Student: The target is Mini-ribonuclease 3 from Bacillota: MDCIFEISQKLTEEEALKLPPLSLAFIGDSVQSLYERSLVTIGSSDPTGKLHTLVTEKVKAVSQADKVKGLIELMTESEQDLFRRARNAKIHTSAKHAEIGEYRYASGFEAVIGFLYLTGQTKRLKQFLS

The starting nanobody, numbered sequentially along its chain, is: QVQLVESGGALVQPGGSLRLSCAASGFTGYIYSERWYRQAPGKEREWVAGIRAILGVASYEDSVKGRFTISRDDARNTVYLQMNSLKPEDTAVYYCAALIYDYATKKPYRAYWGQGTQVTVSS

Co-folded model of the target and the binder:
């Protein structure tokens, strides 16, 4: 699967890992959002089906943190190290108490996604986003 | 308890076709996505294809795109992998995996794995 936007200059893994973990998460958030919205849009075959699909996924969806816990075992050691660094990075958000842990897990996953995107690891990216 | 059971693996000649099945049972809850992996002897397990259960949208690793098709039967909680134009390089144990939210455990989505089914492509 080709990425929607292929940047002309890919980073090496070493270059990408020098970026702050939350900067990787910043990019990963956008990549994940675009992918998810694209899937929802493509997957809806009729006007009522699109709304029903979105509501069904939201009502039945567990938080991103819960999904990430299921995906951690698929990560390599280096991906898990990056995940942990991003999850544990100092944040300046005033997130609600119940959501702080979710925010940290989402940031960890997003950092891995951003890393894979910036280094051009499209096959790996598809595995985590599918 | 959640069970994923693969079937359909066999010995076939190059250019042949097989259809793998994976039935999910033993839970009350939701499947988020289903996926197929494969592991050749001495190699690491690799992702092959995935499908989102509600959306029905599939994705594929580049080397199998156009030859393999993942699909699901919602009524039976069964995912399939139709494999066409098989090559010796496709020889592996094929595993299904699923992200499932099981009400009985009250845990977040977990990755569940089947036991694997052997596919052998040889001349």
């Amino acid at each position: 699967m080709d990425c929607i936007f292929e940047i002309s200059q890919k980073l090496t893994e070493e270059e990408a890992l020098k970026l702050p973990p939350l900067s990787l998460a910043f990019i990963g958030d956008s990549v994940q959002s675009l992918y998810e919205r694209s899937l929802v849009t493509i997957g809806s075959s009729d006007p009522t089906g699109k709304l029903h699909t979105l509501v069904t996924e939201k009502v039945k969806a567990v938080s991103q943190a819960d999904k990430v816990k299921g995906l951690i075992e698929l990560m390599t050691e280096s991906e898990q190290d990056l995940f942990r660094r991003a999850r544990n990075a100092k944040i300046h958000t005033s997130a609600k108490h119940a959501e702080i842990g979710e925010y940290r897990y989402a940031s960890g996953f997003e950092a891995v996604i951003g890393f894979l995107y910036l280094t051009g690891q499209t096959k790996r990216l598809k595995q985590f986003l599918s | 308890q959640v069970q994923l059971v693969e079937s359909g693996g066999a010995l076939v000649q190059p250019g042949g076709s097989l259809r793998l099945s994976c039935a999910a049972s033993g839970f009350t809850g939701y499947i988020y996505s289903e996926r197929w992996y494969r592991q050749a002897p001495g190699k690491e397990r690799e992702w092959v294809a995935g499908i989102r259960a509600i959306l029905g949208v599939a994705s594929y690793e580049d080397s199998v795109k156009g030859r393999f098709t993942i699909s699901r039967d919602d009524a039976r909680n069964t995912v399939y992998l139709q494999m066409n134009s098989l090559k010796p390089e496709d020889t592996a144990v094929y595993y299904c995996a699923a992200l499932i939210y099981d009400y009985a455990t009250k845990k977040p989505y977990r990755a569940y794995w089947g036991q694997g089914t052997q596919v052998t492509v040889s001349s």

Tutor: Every structure and binding outcome here comes from prediction rather than measurement.

Student: The binder's Y101, in CDR3, rests against the target's V62. How would you describe the impact of Y101→K on binding?

Tutor: Positive, the prediction says. K101 forms a salt bridge with the target's D66, which probably outweighs the lost ring contact. Elsewhere, the binder's Y109 gains a backbone hydrogen bond to target G70, while some CDR1 and CDR2 packing goes. This mutant becomes the parent, on which further changes are made.

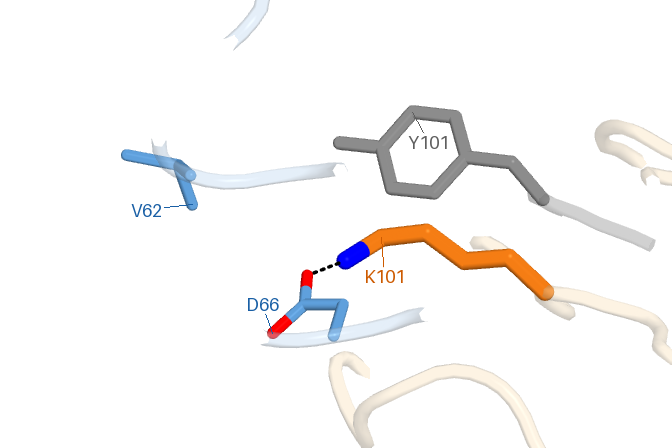
Y101→K beside target V62 and D66, with the old side chain gray, the new one orange and target residues blue. Throughout, dashed lines are the polar contacts of just the one model drawn; the text goes by what most predictions agree on, which may be fewer bonds.

Student: In CDR1, Y32 lies against the target's K67. Is Y32→W predicted to improve on the parent?

Tutor: No, roughly equal. Tryptophan keeps that contact and also reaches target E57 and A61, but the extra surface apparently adds little. Y32 stays.

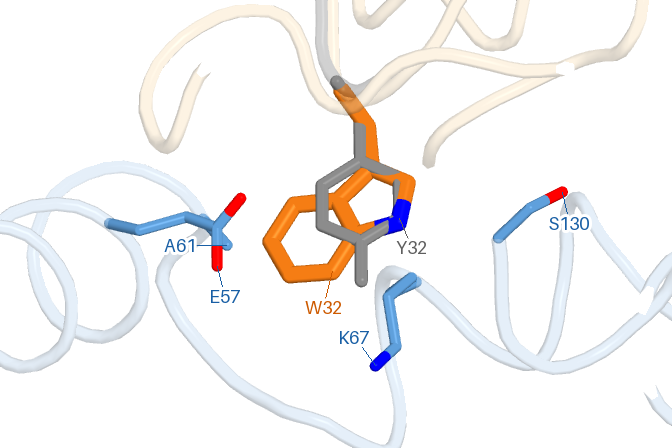
Y32→W with target E57, A61, K67 and S130.

Student: L55 in CDR2 touches the target's V40, T53 and L54, with a backbone hydrogen bond to K50. Does L55→G push affinity up or down?

Tutor: Neither direction, as modelled. Glycine holds no lasting contact, while the binder's Y60 gains a backbone hydrogen bond to target K126, which may compensate. The parent is unchanged.

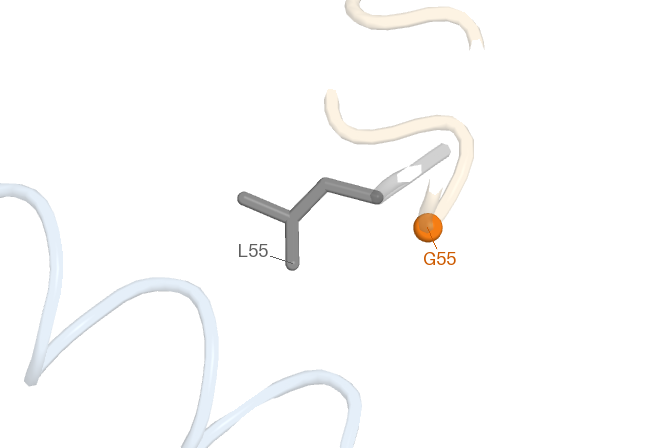
L55→G, with the old binder overlaid on the new pose and no target residue near enough to draw.

Student: R110 in CDR3 forms a salt bridge with the target's E73. Would R110→N help or hurt the interaction?

Tutor: Hurt, by prediction. Asparagine only grazes target G70, and the bridge from binder K101 to target D66 disappears too. Losing both charge pairs on this acidic stretch probably explains the drop, so R110 stays.

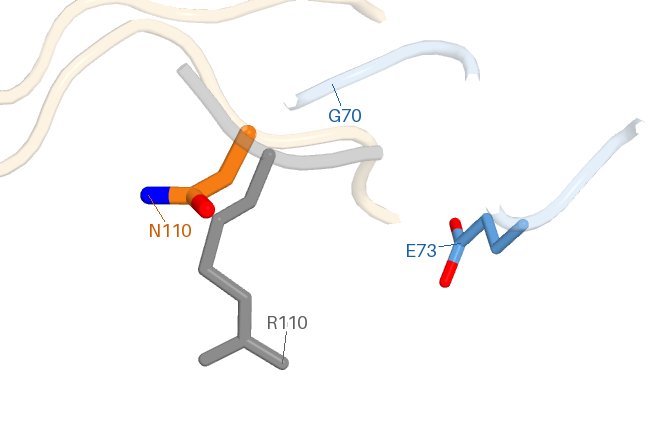
R110→N with target G70 and E73.

Student: In CDR2, I54 just brushes the target's T53 and E57, while L55 sits against V40, T53 and L54. Will I54→A with L55→Y let the binder engage more strongly?

Tutor: Yes, more strongly in the model. A54 makes no stable contact, and Y55 lies on target V40. The binder's R52 now meets target L39, and its Y60 gains the backbone bond to K126. The loop may settle better, though neither change can take the credit alone. Both pass into the new parent.

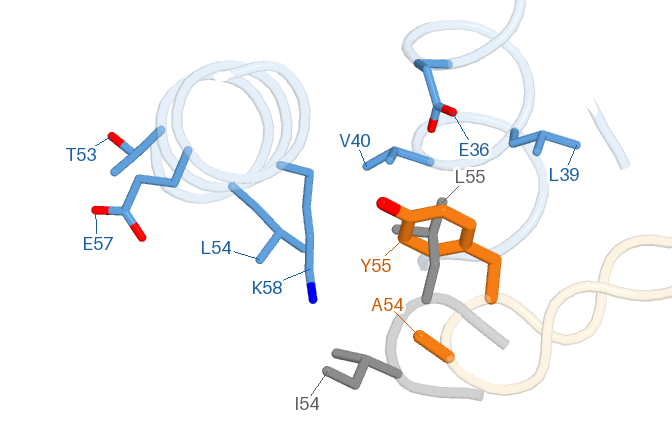
I54→A and L55→Y with target residues including L39, V40, T53 and E57.

Student: A111 in CDR3 touches the target's E73 and makes a backbone hydrogen bond to it. Should I prioritize A111→L when choosing which binders to make?

Tutor: Yes, prioritize it; predicted binding rises. Leucine reaches both E73 and L74 on the target helix, plausibly burying more nonpolar surface. Binder R110 loses its bridge to E73, but W113 gains a hydrogen bond there. The binder's R35 also gains one to target S130, and its L99 meets K67. This mutant is now the parent.

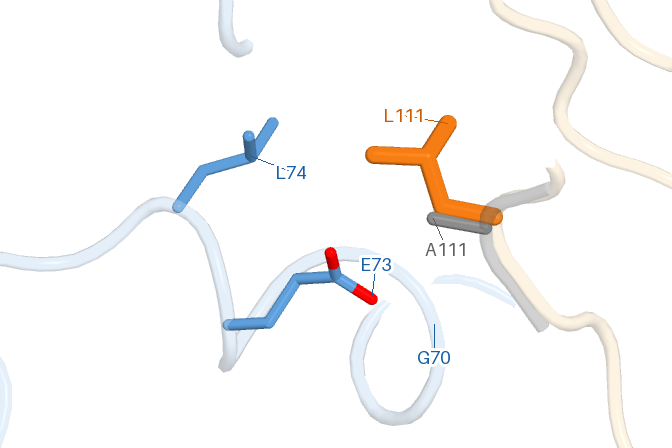
A111→L with target G70, E73 and L74.

Student: S33 in CDR1 hardly reaches the target's S130. What impact does S33→N have on binding?

Tutor: Negligible, according to the prediction. N33 presses against S130 and hydrogen-bonds to its backbone. Binder R52 bonds there too, but R35 loses its bonds to S130, so this looks like an even exchange. S33 stays.

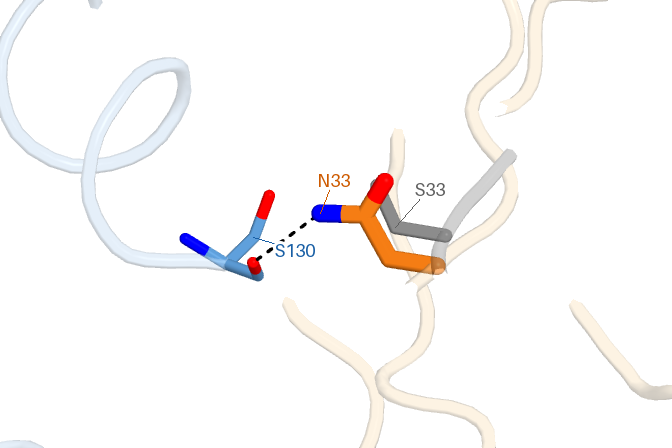
S33→N with target S130.

Student: Back to the binder's Y32, resting on target K67. Is the Y32→V mutant predicted to be an improvement?

Tutor: No, a step backward. Valine scarcely reaches K67, binder R35 loses hydrogen bonds to target Q127 and S130, and K101 loses its salt bridge. Since tryptophan is tolerated, this position seems to need a large side chain, perhaps an aromatic one. The parent keeps tyrosine.

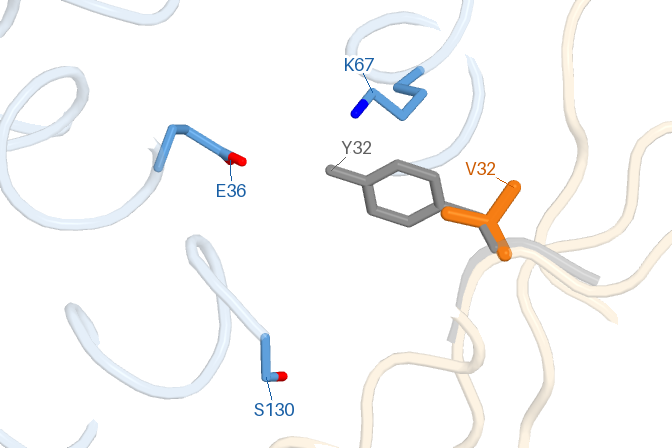
Y32→V with target E36, K67 and S130.

Student: R52 in CDR2 forms a salt bridge with target E36, touches L39 and S130, and bonds to the backbone of L129, though it sits near the positive K67. P108 in CDR3 leans on target K69. Do R52→D and P108→K together move affinity up or down?

Tutor: Down, as computed. D52 still touches L39 but pairs with target K58 instead, and K108 only skims target D66. Reversing the charge that faced E36 is a plausible cause, but this mutant cannot separate the two changes. Neither is kept.

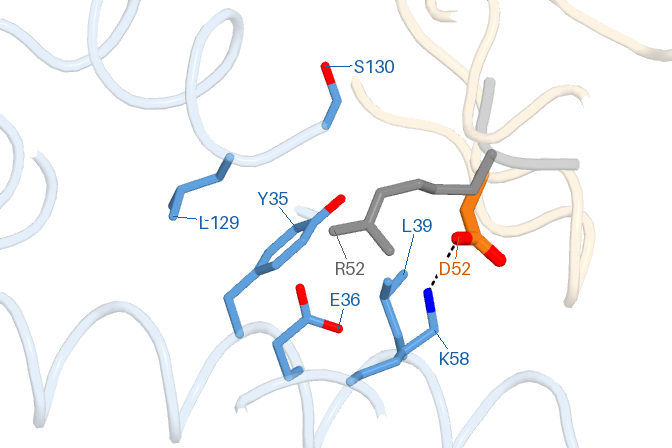
R52→D with target residues including E36, L39, K58 and L129.

Student: The binder's L111 lies against target E73 and L74. Would L111→H help or hurt?

Tutor: Hurt, the model suggests. Histidine touches the same residues, while binder R35 loses a hydrogen bond to target S130. The contacts explain little, but a polar ring may suit L74 less well than leucine does. L111 stays.

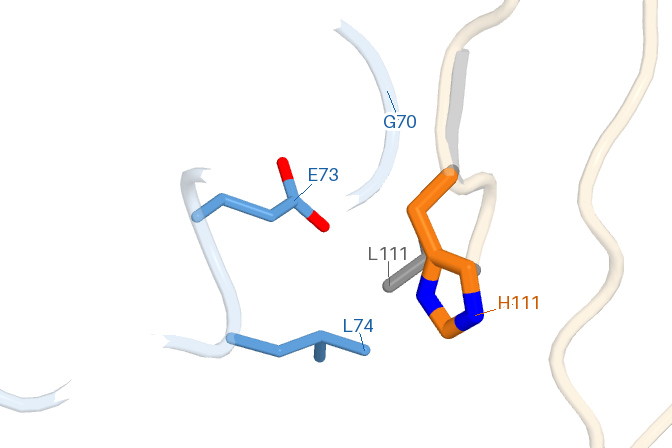
L111→H with target G70, E73 and L74.

Student: V57 in CDR2 contacts the target's L39. Will V57→F make the binder hold on more strongly?

Tutor: No, about as strongly, by prediction. Phenylalanine sits on L39 too and finds no further partner, so its added bulk seems to go unused. The parent keeps valine.

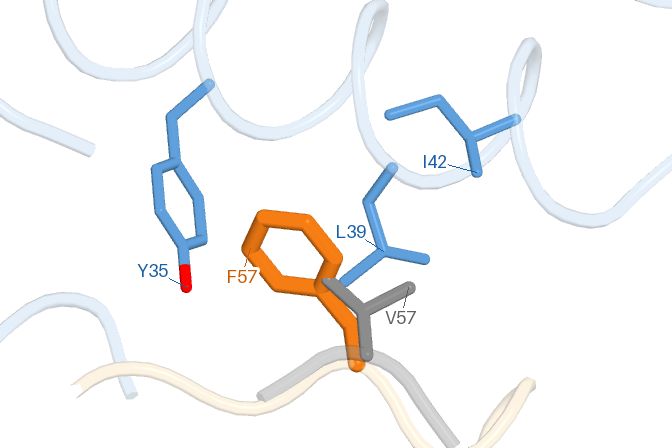
V57→F with target Y35, L39 and I42.

Student: R35 in CDR1 hydrogen-bonds to the target backbone at Q127 and S130, and to the S130 side chain. Should I prioritize R35→G?

Tutor: No, deprioritize it; predicted binding falls. Glycine has no side chain to replace those bonds, which probably anchor the target's C-terminal end. Binder Y55 also loses touch with target G43, and a new contact from binder V57 to target I42 apparently cannot compensate. R35 stays.

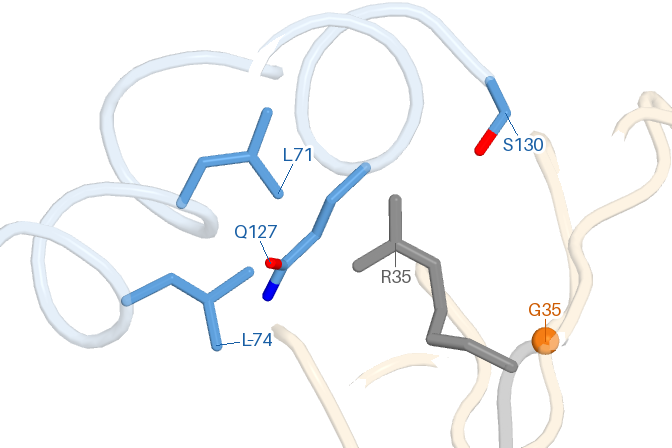
R35→G with target L71, L74, Q127 and S130.

Student: Y109 in CDR3 lies along target D66 and K67, with backbone hydrogen bonds to D66 and G70. How would you describe the impact of Y109→H?

Tutor: Negligible, as predicted. Histidine preserves all of that and adds a hydrogen bond to D66. The backbone may be doing much of the work, with either ring sufficient for packing. The parent stands.

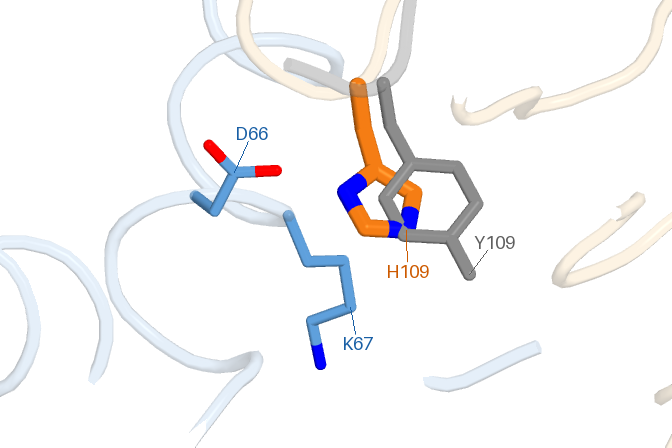
Y109→H with target D66 and K67.

Student: The binder's P108 rests on target K69. Is P108→K alone predicted to improve on the parent?

Tutor: No, roughly equal. The lysine puts a like charge near K69 and binder Y109 loses its bond to target G70, perhaps offset by a new hydrogen bond from binder Y32 to target K67. This points to R52→D as the likely source of the earlier pair's decline. P108 stays.

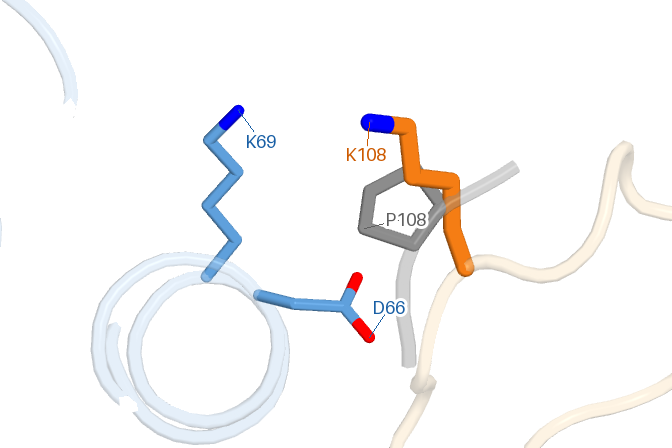
P108→K with target D66 and K69.

Student: Binder P108 touches target K69, while R110 now only brushes target G70. Does P108→N with R110→S push affinity up or down?

Tutor: Neither direction, it seems from the model. N108 still meets K69, and S110 remains at the fringe of G70. With so little altered, both positions appear tolerant in this parent. Neither change is carried forward.

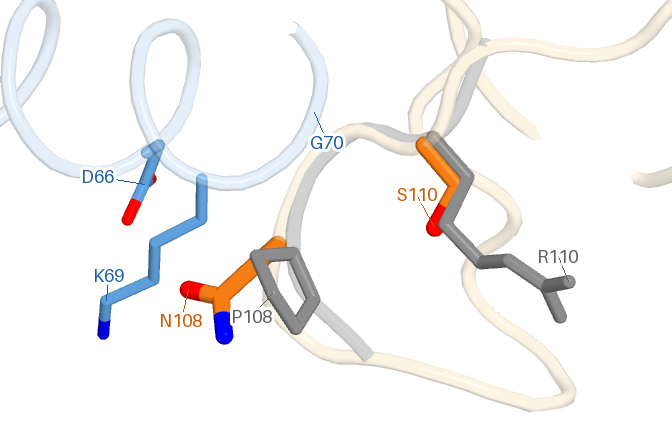
P108→N and R110→S with target D66, K69 and G70.

Student: With binder R110 making just that glancing contact with target G70, would R110→N help or hurt this parent?

Tutor: Neither, really, in the prediction. N110 grazes G70 in the same way, and the parent stands. The same change is costly in the earlier parent, where R110 pairs with target E73. That bridge is gone after A111→L, so there is probably little left to lose.

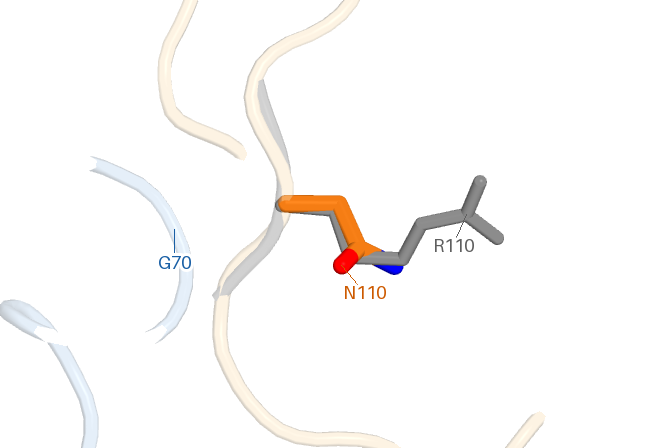
R110→N with target G70.

Student: Which design comes out best overall?

Tutor: The one carrying I54→A, L55→Y, Y101→K and A111→L. It ranks far above the start, with a confidently predicted interface: QVQLVESGGALVQPGGSLRLSCAASGFTGYIYSERWYRQAPGKEREWVAGIRAAYGVASYEDSVKGRFTISRDDARNTVYLQMNSLKPEDTAVYYCAALIKDYATKKPYRLYWGQGTQVTVSS

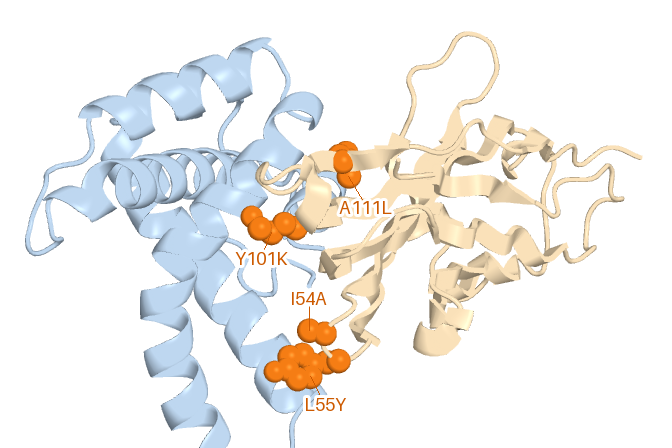
The whole final complex, with the target pale blue, the binder pale orange and side chains that differ from the start as orange spheres.

Student: What does this target want from a binder?

Tutor: Along the target's helical stretch from D66 to L74, the predictions favor a CDR3 with lysine at 101 to pair with D66 and a nonpolar leucine at 111 to cover E73 and L74. Binder L99 and the backbone of 109 also hold this stretch, and a large aromatic at 32 suits the target's K67.

They also favor arginine at binder 35, bonding to target Q127 and S130, and probably at 52, facing target E36. Binder A54 and Y55 are favored as a pair, with the tyrosine lying over target L39, V40, G43 and S44. The framework makes contacts too, although no mutant tests them: Y37 and W47 meet target Q127, while E46 and D62 pair with target K123 and K126.

The predictions argue against valine at binder 32, glycine at 35, histidine at 111 and probably an acid at 52, and against replacing R110 while it holds a salt bridge. Extra bulk at 32 or 57 brings no expected gain.